Substitutions in a minibinder against a Clostridium MerR HTH family regulatory protein

The starting design is an 87-residue minibinder that lays two helices along a helical stretch of its target, a MerR HTH family regulatory protein from Clostridium. All structures and binding outcomes here come from computation, not experiment.

Target sequence: MELKLFSIKDLSIRWRKDEGTVRRYVRDGILTPCKGVPGMMFHPRYIEQLEGVELERFSPIEKKRLEKELEELKMQNANLRKVLGNILVESSKIINLVGKN

Starting design: DERRRIRREVLRELEEALAELRAARRRAERAKTKAEVLEILIDNARIPFGAAKLVLLKLVGDEEKAREVEERGDEVVEELRRERRAQ

Co-folded model of the target and the binder:
Amino acid sequence: MELKLFSIKDLSIRWRKDEGTVRRYVRDGILTPCKGVPGMMFHPRYIEQLEGVELERFSPIEKKRLEKELEELKMQNANLRKVLGNILVESSKIINLVGKN
Amino acid sequence: DERRRIRREVLRELEEALAELRAARRRAERAKTKAEVLEILIDNARIPFGAAKLVLLKLVGDEEKAREVEERGDEVVEELRRERRAQ
């Protein structure tokens, strides 16, 4: 079996993307380089598997579902931050009353 | 999903903690003496630490920090009790 690893440049050509975009995929965790190999190199079978799975995950319907889930999580996070902030504010008010009396 | 359910449950418990703290604040505003305010504070000082513990335990999953926050709350209450005795 001949092992031919893909470079960032190879993937940019393969996917018709800028090399910077491909490097962003690595930073974002979409791509994982081979361990123990100098440089950012990728195993062909890994890339083939990713193309099958990642393309399916980013279909128009799946993209819309993921965007809705992200928005729901952002709203929940905002609500949690608001309640925690209010807890701190009320605590400060009680502490301040000790100082004023 | 299960994570979404847990987040909703935590939010509900935090809102209950906030309501308790607001009731305590309103009582403190009506108090006539520093001793009365200090007593209200001692009775409610753990609430923000309990809120932090809940988040660390249920949403972050950091049991060690949750325990540390609870211990810090206990220390604060003891500091306030010493302040009361010095009054």

On binder helix 1, L11, L14, L18 and L21 cover the nonpolar target residues L80, V83, L84 and I87. Flanking them, binder R4 forms a salt bridge with target E72, and binder R22 and R25 pair with target E90. Helix 2 runs back along the target from N101 to L80. Each variant is compared with its parent, the best design so far.

The variant R3E, R4H, R8K is predicted to bind about as well as the starting design, which remains the parent. H4 trades the salt bridge to target E72 for a hydrogen bond to target Q76, which K8 grazes. Position 3 makes no lasting contact in either form.

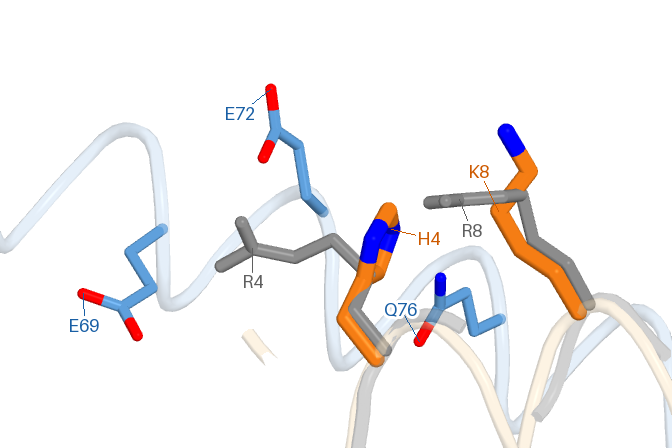
R4H and R8K beside target E69, E72 and Q76, with old side chains gray, new ones orange and target residues blue. Each close-up shows one of several predicted models, with close polar atoms joined by dashes; the text follows the consensus of the predictions, so the two can differ.

With L11H and A24T, the modelled interaction gets weaker. L11 packs against target N79, L80 and V83 in the parent, while A24 only brushes target I94. The variant cannot be placed reliably, but a polar histidine in that largely nonpolar patch is a plausible cause.

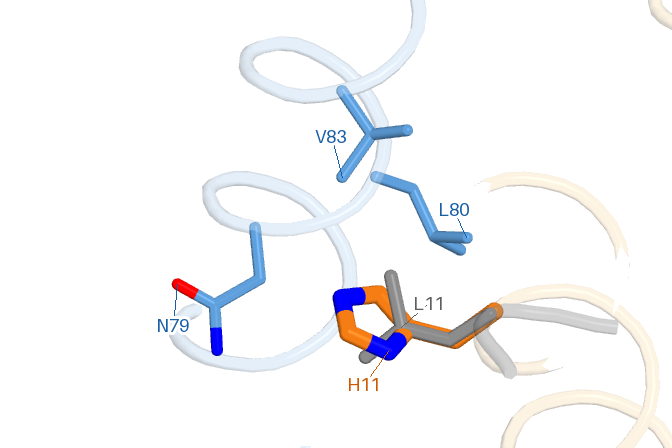
L11H with target N79, L80 and V83.

R4W leaves predicted binding essentially unchanged and is not kept. Tryptophan lies against target E72, L73 and Q76, and this packing may offset the lost salt bridge.

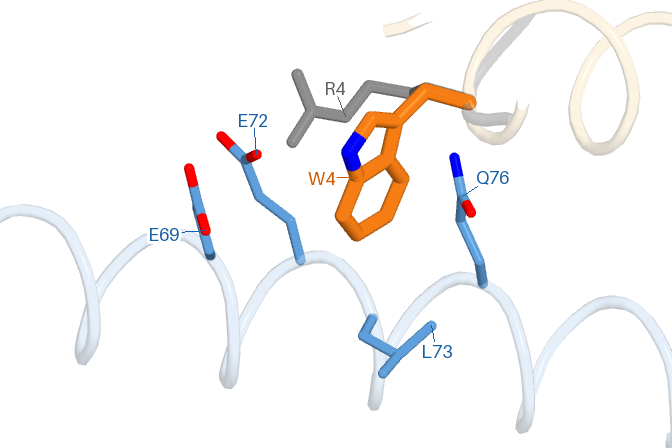
R4W with target E69, E72, L73 and Q76.

The combination R25I, A28S, L59M is predicted to bind far worse and yields no dependable pose. Isoleucine cannot replace the salt bridge from R25 to target E90. Parent A28 also lies near target I94 and L97, and L59 against target L80, so any of the substitutions could contribute.

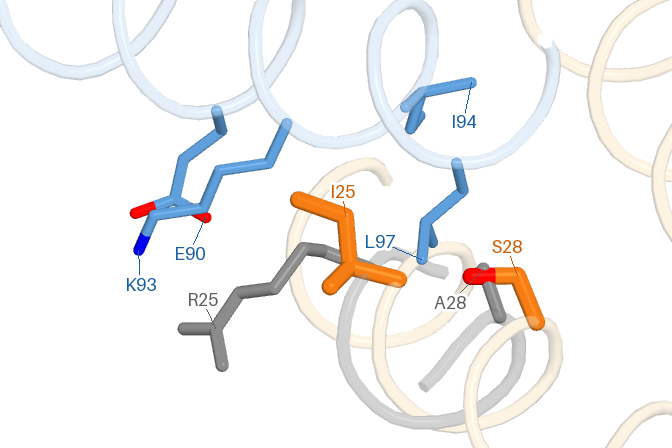
R25I and A28S with target E90, K93, I94 and L97.

R7I with P48F strengthens the modelled interaction, and this variant becomes the parent. I7 gives up a hydrogen bond to target Q76 but packs against both Q76 and L80. F48 covers target I87 and L88, where proline made little contact. Binder R4 also gains contacts with target L73 and Q76, while binder V37 and L41 lose some packing. Greater nonpolar burial probably helps, though neither substitution is tested alone.

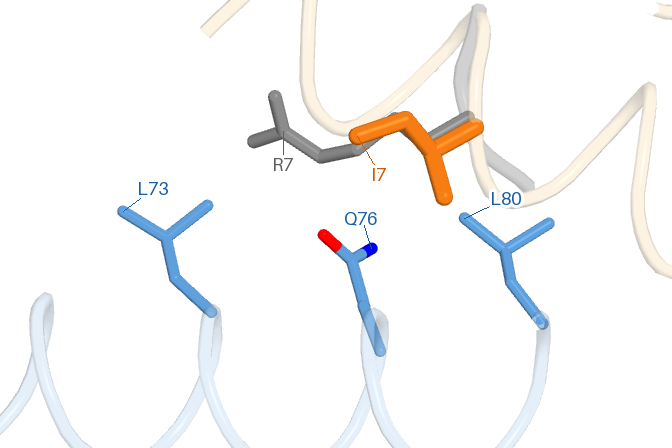
R7I with target L73, Q76 and L80.

A variant carrying L18E, A51V and L59V is predicted to bind worse. E18 hydrogen-bonds to target N86 but loses leucine's packing against target I87 and E90, and the shorter V59 scarcely reaches target L80. New contact between V51 and target I87 apparently fails to compensate.

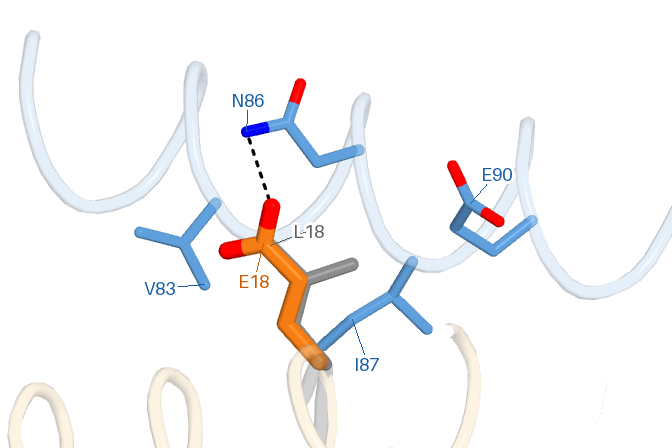
L18E with target V83, N86, I87 and E90.

E15Q, K34R and L41G together improve predicted binding and are carried forward. Whereas K34 has no stable contact in the parent, R34 hydrogen-bonds to the backbone of target V98 and packs against V98 and N101. Positions 15 and 41 loosen their contacts, and binder F48 gains target S91. The arginine is a plausible contributor, but its effect is not isolated.

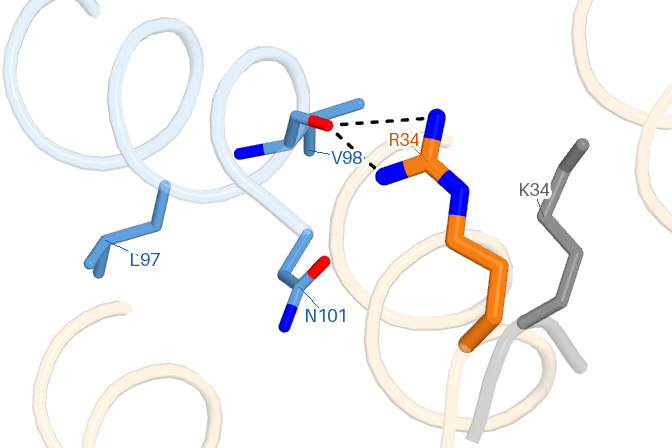
K34R with target L97, V98 and N101.

With E29F, L38Q and F48Y, the modelled interaction gets much weaker, and no reliable pose emerges. Parent E29 and L38 only skim the target, whereas F48 sits against target I87, L88 and S91. An added hydroxyl may fit poorly there, although the other substitutions could also disturb the binder.

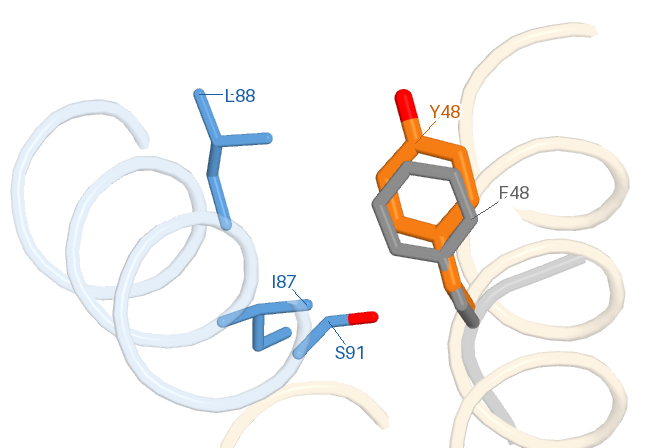
F48Y, overlaid on the parent's pose, with target I87, L88 and S91.

The variant L14E, L18A, V55I is predicted to bind far worse. Its placement is uncertain, but the parent's two leucines cover target V83, L84, N86, I87 and E90, while V55 lightly meets target L84. Adding charge and removing bulk at the center of the interface probably disrupts its packing.

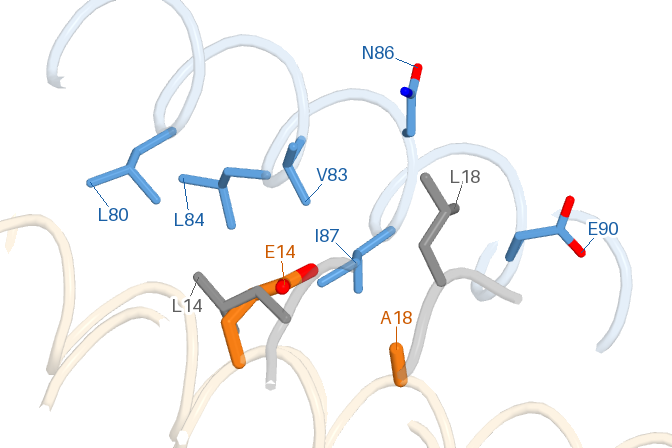
L14E and L18A with target L80, V83, L84, N86, I87 and E90.

R8H, L11M and N44Q make little difference to predicted binding, so the parent stands. M11 adds target V83, and Q44 adds target I95 while keeping the hydrogen bond to S91. These gains may be cancelled as binder L18 loses target E90 and binder F48 loses target S91. H8 has no persistent contact.

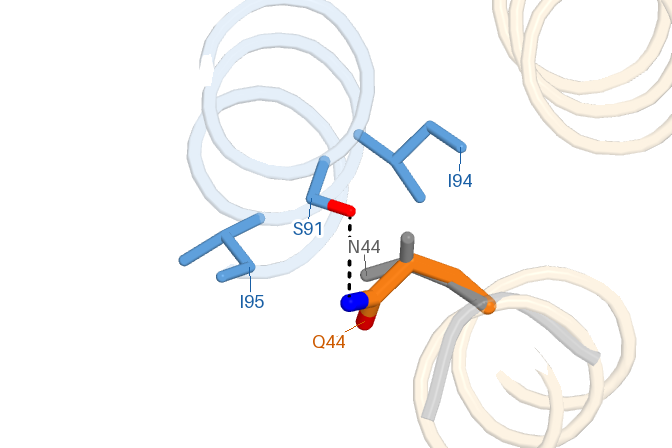
N44Q with target S91, I94 and I95.

L18E alone makes the modelled interaction much weaker. Glutamate again hydrogen-bonds to target N86 at the expense of packing against I87 and E90. The polar bond seems a poor exchange for nonpolar contact, and the carboxylate may also be repelled by target E90.

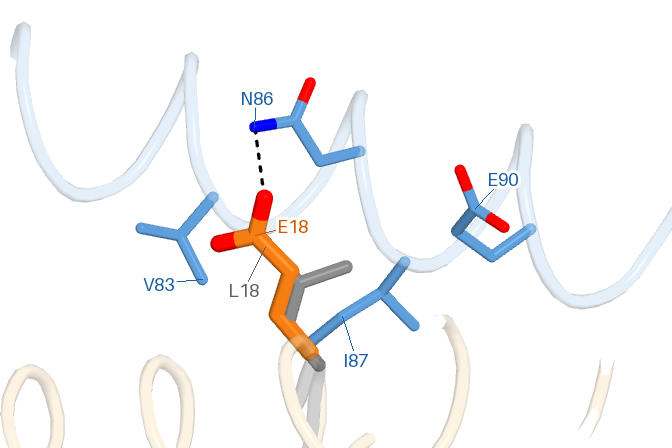
L18E beside target V83, N86, I87 and E90.

Combining L21F, R22K and R25A gives far worse predicted binding, with no well-defined pose. Both arginines that pair with target E90 are replaced, including the one that lies along target K93 and I94. Losing them may be costly, and the larger F21 may crowd target I87.

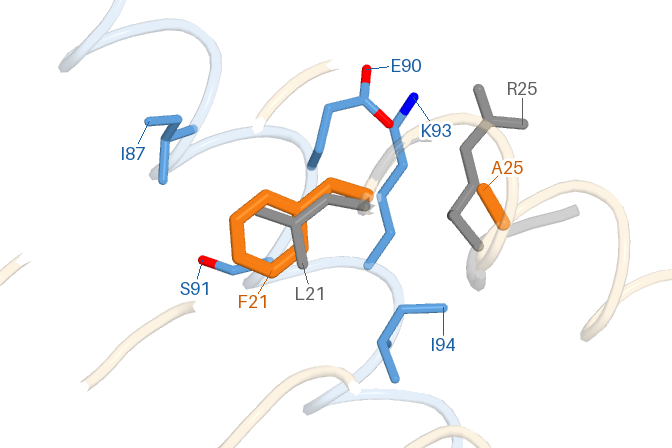
R25A and L21F with target I87, E90, S91, K93 and I94.

R8S is neutral for predicted binding and is not retained. Serine hydrogen-bonds to target Q76, which arginine only grazes, but a bond at the rim may offer little advantage over bonding to water.

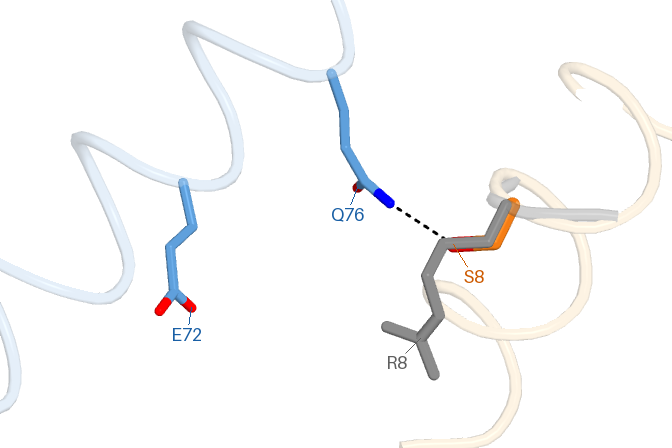
R8S with target E72 and Q76.

With R34K and V37A, the modelled interaction stays about level, and the parent is unchanged. K34 loses the backbone hydrogen bond to target V98 but still meets N101. Meanwhile, A37 adds target N101 and binder E29 gains target L97. Either these contacts compensate, or the arginine's bond matters less than it appears to.

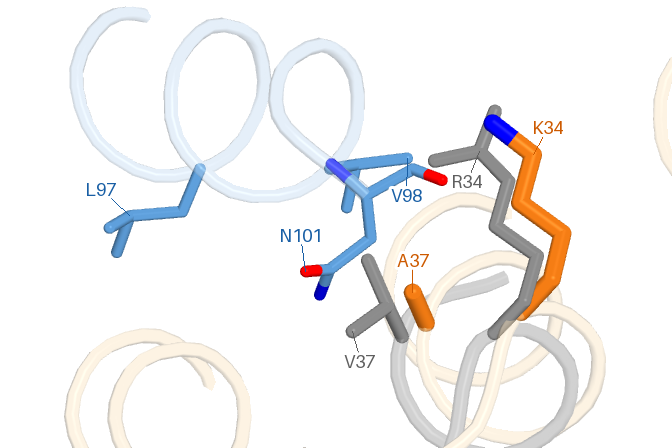
R34K and V37A with target L97, V98 and N101.

The N44L variant is predicted to bind worse. Leucine adds packing against target I95 but cannot hydrogen-bond to target S91, and binder R34 and F48 lose contacts too. Because glutamine keeps that bond and is tolerated in an earlier combination, an amide appears to suit this position.

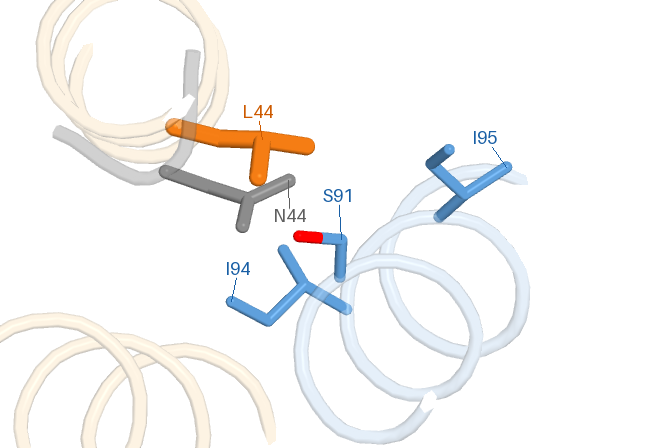
N44L with target S91, I94 and I95.

I7Y makes the modelled interaction stronger and is carried forward. Tyrosine preserves the packing against target Q76 and L80 and adds a hydrogen bond to target N79, while binder R4 gains packing against target E72. The benefit probably comes from adding a polar bond without surrendering nonpolar contact.

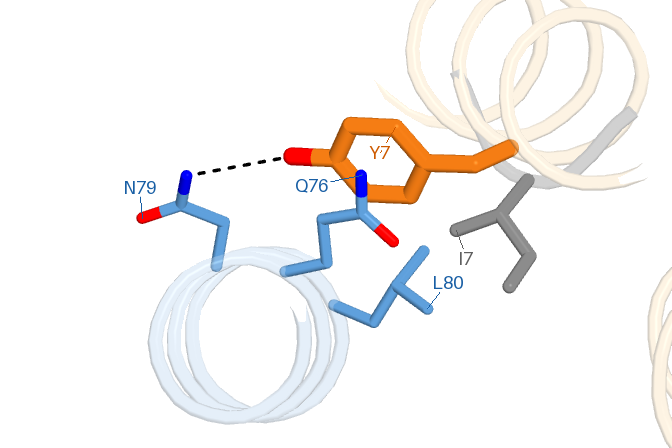
I7Y with target Q76, N79 and L80.

L14F, L21D and I40V sharply weaken predicted binding, leaving the pose unresolved. Phenylalanine may be too bulky for the space L14 fills among target V83, L84 and I87, and aspartate puts a charge where L21 meets target I87. Parent I40 has only marginal contact with target I94.

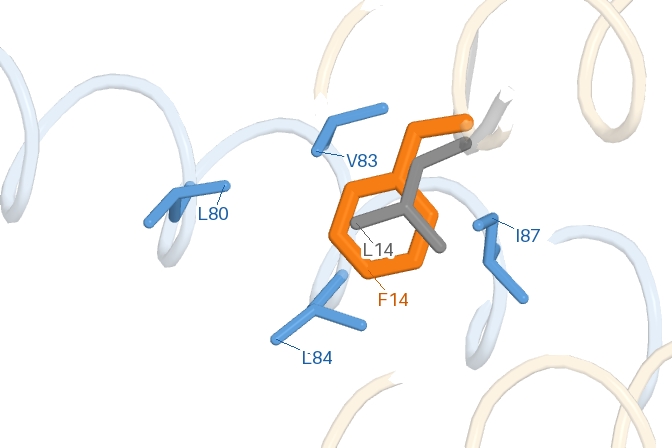
L14F, overlaid on the parent's pose, with target L80, V83, L84 and I87.

The variant D1S, V37F, L56Y is predicted to bind better and replaces the parent. F37 spans target L97, V98 and N101, where valine reaches only V98, although binder F48 loses target L88. Positions 1 and 56 make no steady contact before or after, so the ring at 37 is the likeliest, though unproven, source of the gain.

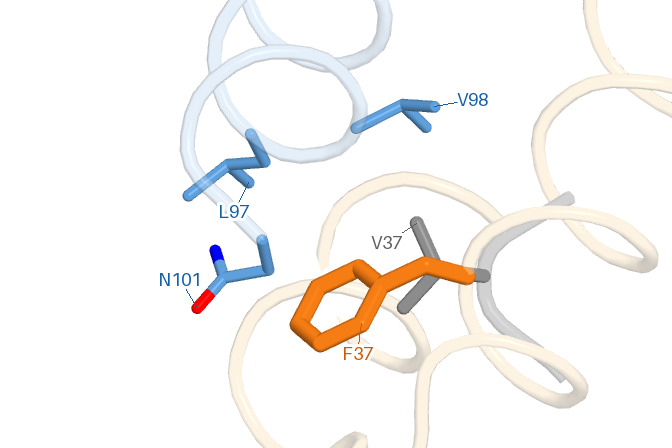
V37F with target L97, V98 and N101.

This last variant is the best overall, with a confidently modelled interface and far better predicted binding than the starting design. It carries D1S, R7Y, E15Q, K34R, V37F, L41G, P48F and L56Y.

Final design: SERRRIYREVLRELQEALAELRAARRRAERAKTRAEFLEIGIDNARIFFGAAKLVYLKLVGDEEKAREVEERGDEVVEELRRERRAQ

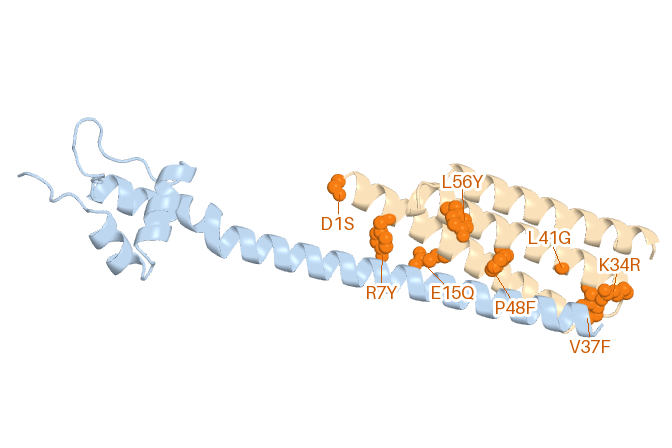
The final complex, with the target pale blue, the binder pale orange and side chains that differ from the start as orange spheres.

The predictions favor a binder that covers the target's nonpolar stripe from L80 to V98. Leucines at binder positions 14, 18 and 21 hold the center around target I87, with the clearest evidence for L18. Aromatic side chains extend the coverage: tyrosine at 7 and, judging from combined substitutions, phenylalanine at 37 and 48. The favored polar partners are an amide at 44 for target S91 and, less certainly, arginines at 22 and 25 for target E90. Binder positions 4 and 8 tolerate variety, and 34 accepts arginine or lysine. The predictions argue against polar or acidic replacements for the interface leucines of helix 1, bulky rings at 14 or 21, removing R25, and exchanging the hydrogen bond at 44 for packing alone.